# Designing a minibinder against a Streptomyces aminoglycoside adenylyltransferase domain-containing protein

The target is an aminoglycoside adenylyltransferase domain-containing protein from Streptomyces, and the binder is a 70-residue minibinder.

Target sequence: MIAASDTAKLLGAIRESVREHSDGEGHLADNRVLNGCRSVAFCCTQQWVAKRRAGRDVAAVSVEFRPLIEAAMQSFERPRSAAEPLPADAVREFLGWVGDRVEKAIGAAGA

Starting binder: PRPLYERLAERVRSDPELLALFPDPEEYFRVIAEFFLNLSDDEILPDPEAIVRRFEAFVREEGLDVLRRQ

In silico complex, binder last:
């Protein structure tokens, strides 16, 4: 049995963070969506990038989630007291998709 | 160049105070993941030493609370 690498352990931690924050409700939903985008960008590039850049990058390759991500970016530009809730079902769907992407990255790291 | 998350993991493993807080890799990798996910756009710095200092501050402020979110 080969022990998990630091990369695999980190990706597992990201998966758990995404799962724990996937309820979709409340004024922090914009941050959760952008954290999801940052997670996907990390899986693709192994770079930590600004949330706005991660949002643009993921929206560019995901037509389905683009309106949600754009709404999250708009809300995120505001002060935290003015952040707006997002459609909870859409947020849950997106974060589920993020989790699947992270799981795929975990499988690739194990190879 | 080494990934920043490897530098942070090594800092935890080499620092008795940090390791005492998070002795299990599953614990400190969870804290590392939350740190990077919660970095503001202004805090993403190219300097690895600045990132390590930010991580140490994050651990003092929120480290254990990250593991207890329910």
């Amino acid at each position: 049995m080969i022990a998990a690498s630091d990369t695999a352990k980190l990706l597992g931690a990201i998966r758990e963070s995404v799962r724990e924050h996937s309820d979709g409700e409340g004024h922090l939903a914009d941050n959760r969506v952008l954290n999801g985008c940052r997670s996907v960008a990390f899986c693709c590039t192994q770079q930590w990038v600004a949330k706005r850049r991660a949002g643009r990058d993921v929206a560019a390759v995901s037509v389905e989630f683009r309106p949600l991500i754009e709404a999250a970016m708009q809300s995120f530009e505001r002060p935290r007291s003015a952040a707006e809730p997002l459609p909870a079902d859409a947020v849950r769907e997106f974060l589920g998709w993020v989790g699947d992407r992270v799981e795929k990255a975990i499988g690739a790291a194990g190879a | 160049p080494r990934p920043l998350y490897e530098r942070l993991a090594e800092r935890v493993r080499s620092d008795p105070e940090l390791l005492a807080l998070f002795p299990d890799p599953e614990e400190y990798f969870r804290v590392i993941a939350e740190f990077f996910l919660n970095l503001s756009d202004d805090e993403i710095l190219p300097d690895p030493e600045a990132i390590v200092r930010r991580f140490e501050a994050f651990v003092r402020e929120e480290g254990l609370d990250v593991l207890r979110r329910q």

All structures here are computed models, and each effect is a prediction from comparing modelled interfaces, not a laboratory measurement.

## Helix 1 and the end of helix 3

The first mutant was Y5→H/F36→L/L39→V. On helix 1 of the binder, Y5 lay against D6, T7, L10 and F42 of the target and hydrogen-bonded to T7. Near the end of helix 3, F36 rested on target W48, and the backbones of F36 and L39 both hydrogen-bonded to target R38. With these substitutions in place, the binder was predicted to bind the target better, so this mutant became the template. The three new residues kept those contacts. Binder L4 and L37 now also reached target W48, and binder N38 gained a hydrogen bond to target N35, while R30 lost its contact with S17. Leucine is smaller than phenylalanine, which may have made room around W48, but the three changes weren't separated.

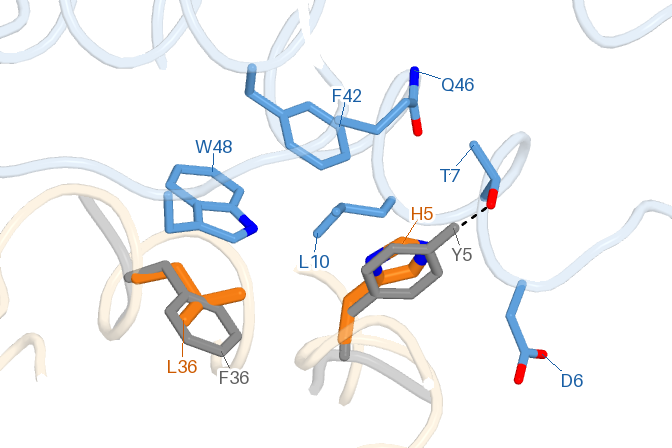
Close-up of Y5→H and F36→L, with the old side chains in gray, the new ones in orange and target residues D6, T7, L10, F42, Q46 and W48 in blue. Only one of the repeated predictions is pictured each time, with dashes for its possible hydrogen bonds; only those that persist from model to model count as bonds in the text.

Next came F29→K/I32→F/Q70→Y. Binder F29, on helix 3, sat against target D6, K9 and L10. I32 made only slight contact with L10, and Q70, in the C-terminal loop, did the same with E20. The predicted binding outlook was strongly negative, and the template stayed as it was. The model gave no reliable placement for this mutant, so there were no new contacts to interpret. Lysine would bring a positive charge near target K9 in place of an aromatic ring, a plausible problem, though the other two substitutions could have contributed.

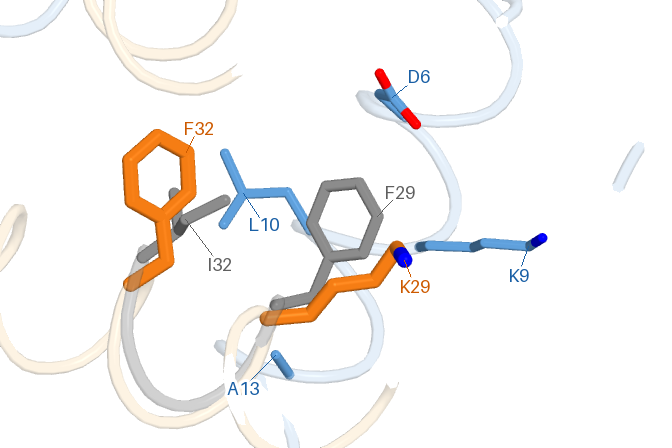
Close-up of F29→K and I32→F near target residues D6, K9, L10 and A13.

The following mutant, L4→M/F29→L/L37→N, changed three apolar residues. Binder L4 touched target W48, F29 covered D6, K9 and L10, and L37 contacted N35, S39 and W48 while its backbone hydrogen-bonded to R38. Relative to the template, this was predicted to be a far poorer binder, and it was dropped. M4 and L29 kept only light contacts, and N37 had just a hydrogen bond to target S39. Binder H5 lost D6 and its hydrogen bond to T7, and R13 lost its salt bridge with D6. New hydrogen bonds from H5 to W48, E34 to H21 and N38 to S17 didn't rescue the prediction. Polar asparagine probably suited the W48 surface less well than leucine.

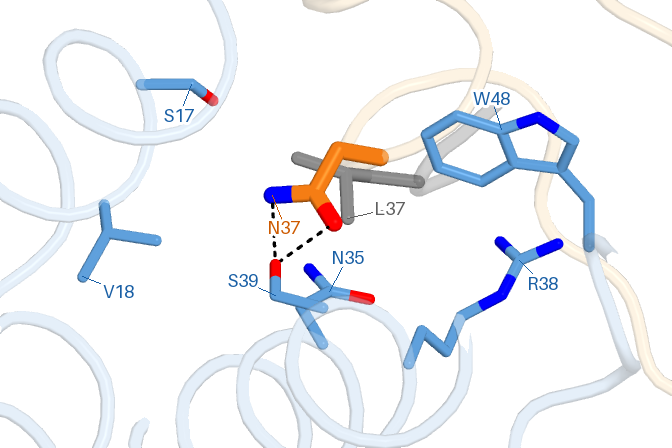
Close-up of L37→N near target residues S17, V18, N35, R38, S39 and W48.

H5→Y/L37→P restored the original tyrosine on helix 1 and put a proline in helix 3. In the template, H5 contacted target D6, T7, L10 and F42 and hydrogen-bonded to T7; L37 had the contacts just described. The prediction was a much worse binder, so the template held. Y5 kept the T7 hydrogen bond and its packing against L10 and F42. P37 still met N35 and W48, but its backbone bond to R38 was gone. Binder L36 moved its backbone hydrogen bond from R38 to W48, L4 left W48, N38 lost its bond to N31, and E34 came near the like-charged E20. Proline is poorly suited to the middle of a helix, which may explain some of the disruption.

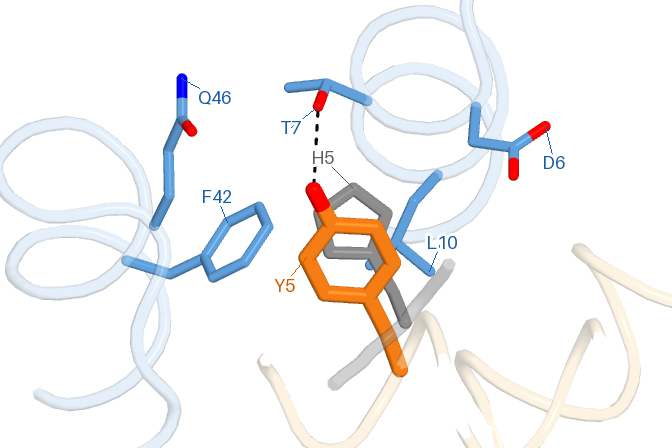
Close-up of H5→Y near target residues D6, T7, L10, F42 and Q46.

## The outer face of helix 3 and its neighbors

The mutant R30→I/N38→H/Q70→N altered three polar residues. Binder R30 contacted target A13 and E16 and formed a salt bridge with E20, N38 hydrogen-bonded to N31 and N35, and Q70 made slight contact with E20. Following these substitutions, the binder was predicted to bind the target far more weakly, and the template was kept. I30 had only a light contact with A13, H38 had no steady partner, and N70 was as marginal as Q70. Binder I32 gained L10, but L4 lost W48, P25 lost K9 and L37 lost S39. The loss of both N38 hydrogen bonds is a plausible part of the cost, though not an isolated one.

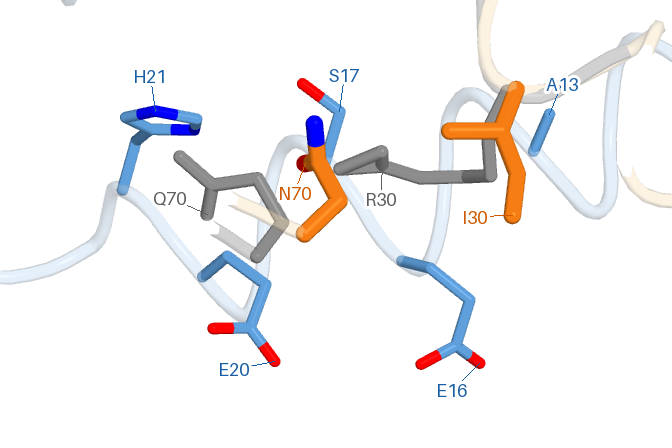
Close-up of R30→I and Q70→N near target residues A13, E16, S17, E20 and H21.

H5→V/A9→Y/A33→E came next. H5 held its helix 1 contacts with target D6, T7, L10 and F42, A9 only grazed D6, and A33, on helix 3, sat against A13. With this set in place, the binder was predicted to bind the target much worse, so nothing carried forward. The modelled placement was too uncertain to assign new contacts. A charged glutamate facing the small, apolar A13 is a likely liability, but the design doesn't tell us how much each substitution mattered.

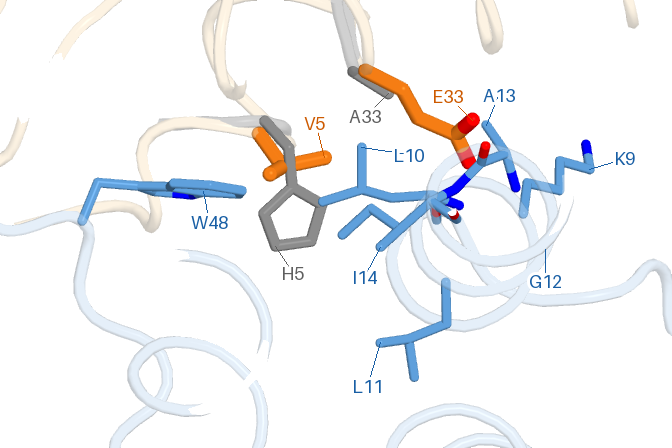
Close-up of H5→V and A33→E, laid onto the earlier design's pose, near target residues K9, L10, L11, G12, A13, I14 and W48.

In E6→Q/R30→Y/V39→I, binder E6 lightly touched target D6 and T7, R30 had its contacts with A13 and E16 plus the E20 salt bridge, and the V39 backbone hydrogen-bonded to R38. The predicted binding outlook was positive, and this mutant became the new template. Y30 now lay against E16 and S17, without the salt bridge. Q6 kept a slight contact with D6, and the I39 backbone kept its bond to R38. Replacing acidic E6 with neutral glutamine may have eased repulsion from target D6, but the gain belongs to the trio.

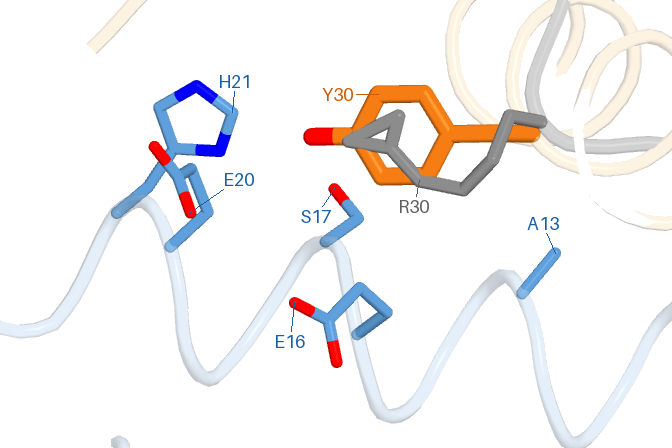
Close-up of R30→Y near target residues A13, E16, S17, E20 and H21.

## The W48 contact

L4→K/L36→Y changed two binder leucines that both rested on target W48; the L36 backbone also hydrogen-bonded to R38. Relative to the template, the mutant was predicted to be a far poorer binder, and it was set aside. No trustworthy interface came out of the model, so the new contacts are unknown. Lysine would put a charge where apolar leucine had met the tryptophan, which probably didn't help, although the bulky tyrosine was changed in at the same time.

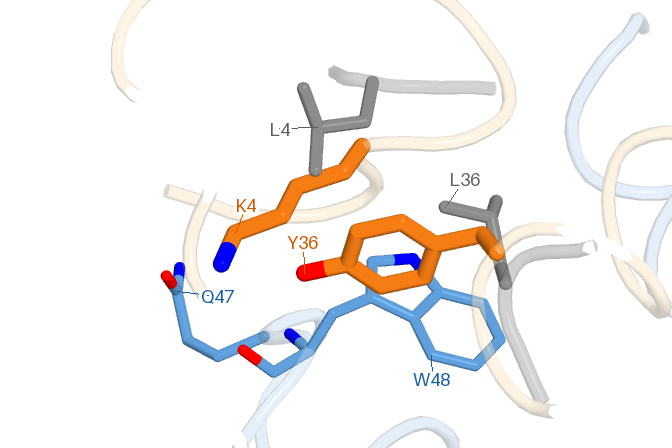
Close-up of L4→K and L36→Y, laid onto the earlier design's pose, near target residues Q47 and W48.

With F29→Y/L37→F/I39→V, the template's F29 was in contact with target D6, K9 and L10, L37 with N35, S39 and W48, and the backbones of L37 and I39 with R38. The mutant was predicted to be a worse binder, and the template didn't change. Y29 gained a hydrogen bond to D6 but lost L10. F37 reached I14, S17, N35 and W48, while its backbone bond moved from R38 to N35. V39 kept its backbone bond. Elsewhere, binder E26 gained K9, Y30 exchanged S17 for A13, and I32 gained L10; L4 lost W48 and H5 lost its packing against T7. The larger ring at 37 may have displaced its neighbors.

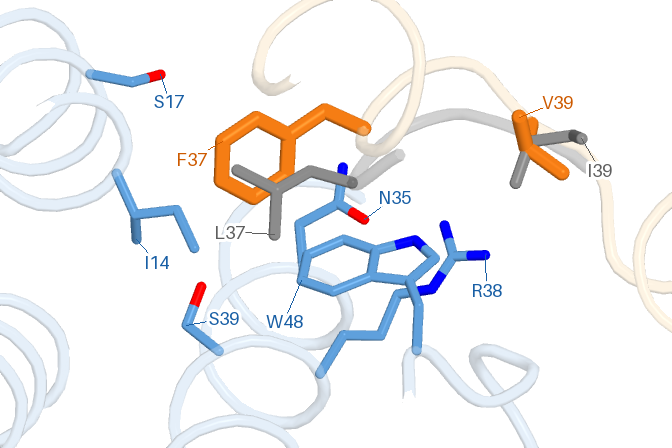
Close-up of L37→F and I39→V near target residues I14, S17, N35, R38, S39 and W48.

F29→R/L37→E put charges at the same two helix 3 positions, with the same template contacts at stake: D6, K9 and L10 for F29, and N35, S39, W48 and R38 for L37. Following these substitutions, the binder was predicted to bind the target far more weakly, so the template stood. Again the model couldn't place the binder dependably. Glutamate is a poor substitute for an apolar side chain against W48, which is a reasonable inference here, but arginine at 29 was changed alongside it.

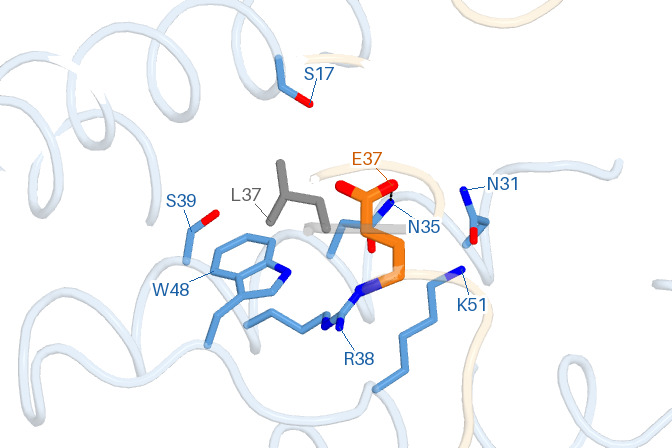
Close-up of L37→E near target residues S17, N31, N35, R38, S39, W48 and K51.

## The loop after helix 3

I44→L/V59→A moved to the loop and to helix 4. Binder I44 lay against target W48 and V49, while V59 had no steady contact with the target. With both substitutions in place, the binder was predicted to bind the target better, and this became the template. L44 touched the same two residues, and A59 remained without a target contact. The listed contacts therefore don't explain the gain, nor which substitution was responsible.

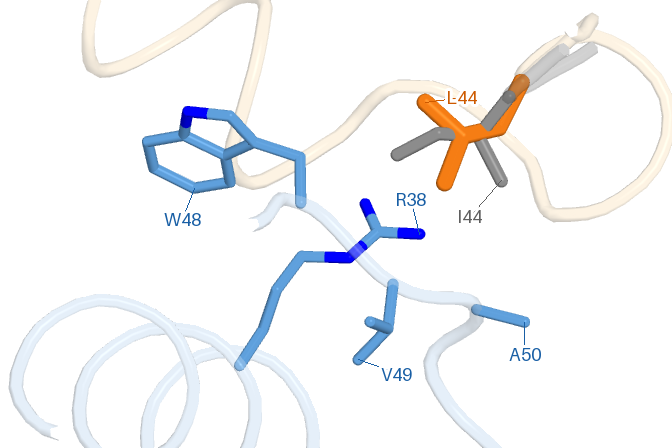
Close-up of I44→L near target residues R38, W48, V49 and A50.

## Helix 3 from P25 to L36

The mutant F29→Y/Y30→F/L36→G swapped two aromatics and removed a side chain. F29 met target D6, K9 and L10, Y30 met E16 and S17, and L36 sat on W48 with its backbone bonded to R38. The predicted outlook was strongly negative, and the template was retained. Y29 kept all three contacts and added a hydrogen bond to D6, and F30 kept its pair and added A13. G36, however, had only faint contact with R38 and W48. Binder L37 gained R38, and H5 lost its packing against T7. Glycine has no side chain to cover W48, which probably hurt.

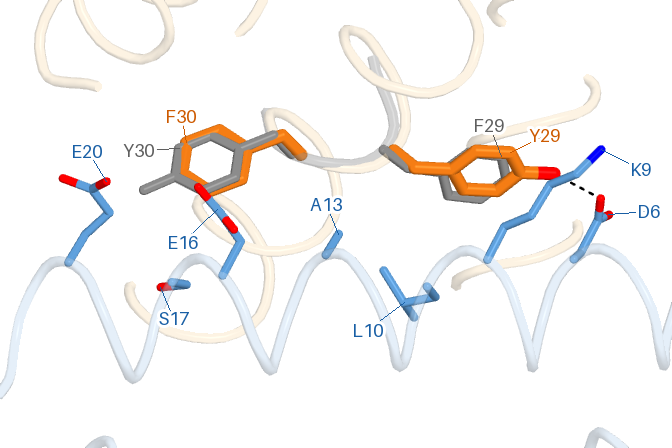
Close-up of F29→Y and Y30→F near target residues D6, K9, L10, A13, E16, S17 and E20.

P25→R/F29→T/L36→I followed. Binder P25 was only marginally in contact with target K9; F29 and L36 had the contacts given above. Relative to the template, this was predicted to be a much poorer binder, and it wasn't kept. R25 packed against K9 despite the matching charge, T29 kept K9 and L10 but lost D6, and I36 preserved both of L36's interactions. H5 gained a hydrogen bond to W48, and L37 gained R38 packing and a backbone bond to K51. In exchange, L4 and L44 left W48 and H5 left D6. Repulsion between R25 and K9 is one plausible contributor.

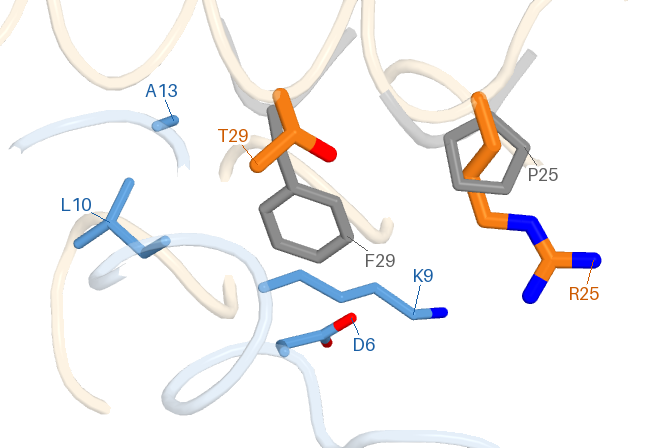
Close-up of P25→R and F29→T near target residues D6, K9, L10 and A13.

## A33 and the surrounding side chains

In A33→M/N38→D, the template's A33 fitted against target A13 and I14, and N38 hydrogen-bonded to N31 and N35. The mutant was predicted to be a far worse binder, so the template remained. M33 contacted L10, A13, I14 and S17, more than alanine had, but D38 had no steady partner and the whole pose shifted. The L36 backbone gained a bond to W48, while L4 lost W48, H5 lost its packing against T7 and Y30 lost S17. The longer methionine may have pushed the helix out of place.

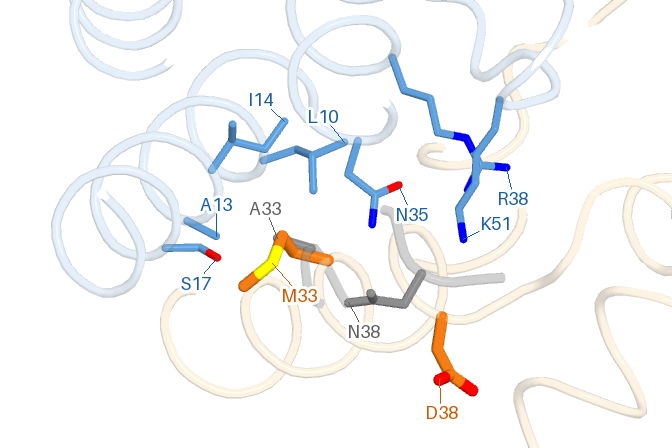
Close-up of A33→M and N38→D near target residues L10, A13, I14, S17, N35, R38 and K51.

F29→Q/A33→L/Q70→A again touched position 33. F29 covered target D6, K9 and L10, A33 met A13 and I14, and Q70 brushed E16 and E20. With these changes, the binder was predicted to bind the target worse, and the template was unchanged. Q29 hydrogen-bonded to D6 and packed against K9 but lost L10; L33 added L10 to its contacts; A70 had none that were steady. New backbone bonds ran from L36 to W48 and from L37 to N35, and L44 gained A50. L4 lost W48, H5 its T7 packing, and Y30 E16. Polar glutamine was probably a weaker match for L10 than phenylalanine.

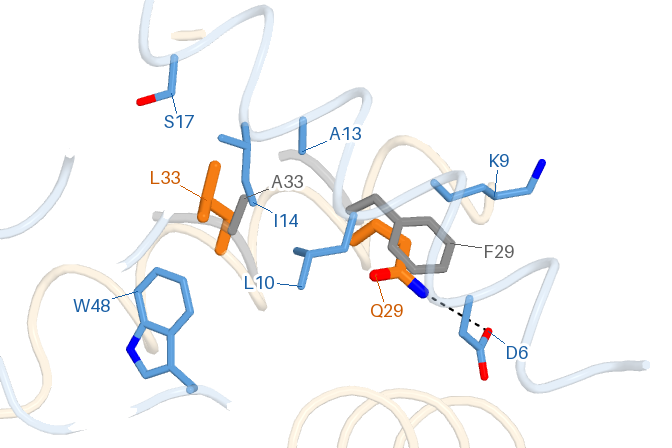
Close-up of F29→Q and A33→L near target residues D6, K9, L10, A13, I14, S17 and W48.

Q6→N/A33→V/L44→M made three modest changes. Binder Q6 lightly touched target D6, A33 met A13 and I14, and L44 met W48 and V49. Following them, the binder was predicted to bind the target far more weakly, and the template was kept. V33 and M44 retained the old contacts, and N6 packed against I2. The visible damage was at H5, which lost D6 and both its packing and hydrogen bond with T7, gaining only a bond to W48. E34 gained a hydrogen bond to H21, and L37 gained R38. The direct contacts don't show which substitution caused this.

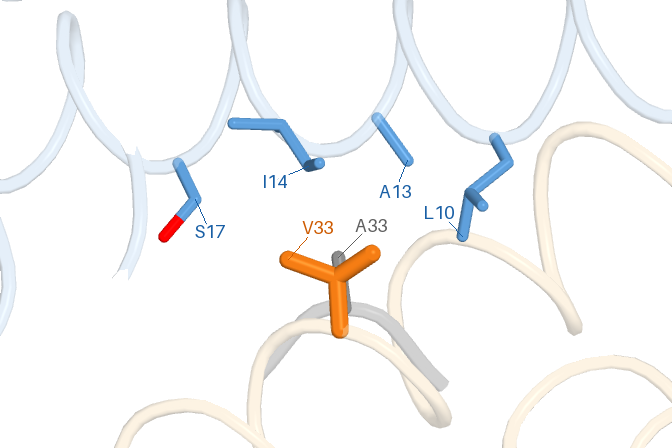
Close-up of A33→V near target residues L10, A13, I14 and S17.

## F29, Y30 and the R38 backbone bond

F29→S/Y30→R/I39→L involved F29's contacts with target D6, K9 and L10, Y30's with E16 and S17, and the I39 backbone bond to R38. The predicted outlook was strongly negative, so the template was left intact. S29 reached only K9, and R30 only grazed A13, without recovering the starting design's salt bridge. L39 kept the backbone bond. I32 gained L10 and L44 gained A50, but A33 lost I14, E34 lost its hydrogen bond to S17 and L37 lost S39. Serine is small and polar, so it likely couldn't replace the phenylalanine surface.

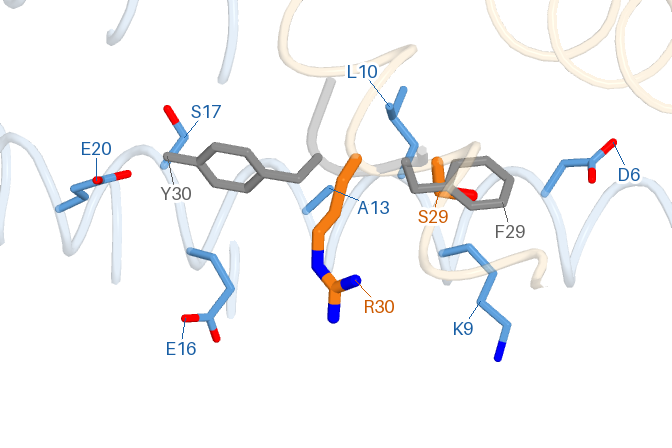
Close-up of F29→S and Y30→R near target residues D6, K9, L10, A13, E16, S17 and E20.

The best design overall was therefore the I44→L/V59→A mutant, which also carries H5, Q6, Y30, L36 and I39. It was predicted to bind far better than the starting design, with a confidently modelled interface.

Final binder: PRPLHQRLAERVRSDPELLALFPDPEEYFYVIAEFLLNISDDELLPDPEAIVRRFEAFAREEGLDVLRRQ

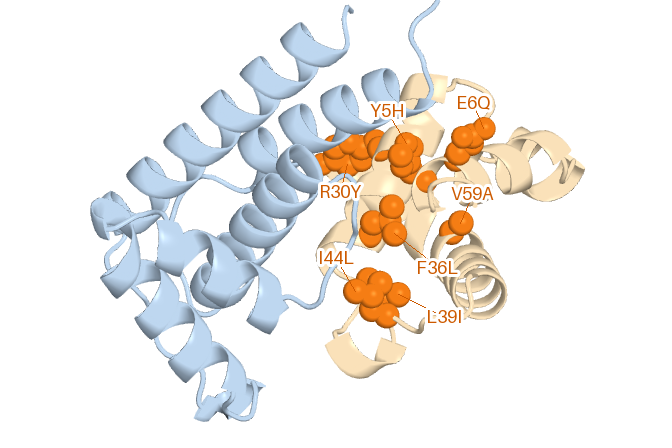
The whole final complex, with the target in pale blue, the binder in pale orange and the side chains that differ from the start as orange spheres.

## What this target wants from a binder

The predictions favor a large aromatic at binder position 29, against target D6, K9 and L10. Every replacement of F29 came in a losing mutant, even tyrosine with its added D6 bond, though always with other changes. Leucines at 4, 36 and 37 suit target W48; charge, proline or glycine there is best avoided, and isoleucine at 36 kept the contacts but was never tested alone.

Position 33 seems to want something small: alanine fits against A13 and I14, and glutamate, methionine, leucine and valine all appeared in losing sets. N38 looks worth keeping for its bonds to N31 and N35, which both histidine and aspartate lost. At position 5, histidine or tyrosine can contact D6, T7, L10 and F42, and the favored design has histidine. Tyrosine at 30 suits E16 and S17, though its benefit wasn't isolated.

Position 39 works through its backbone bond to R38, which valine, isoleucine and leucine all kept. Leucine at 44 is favored beside W48 and V49, for reasons the contacts don't reveal. R13, E34 and D41 were never varied, but their polar links, to D6, to S17, and to R38, K51 and R52 respectively, are sensible ones to preserve. Near K9, added positive charge looks risky.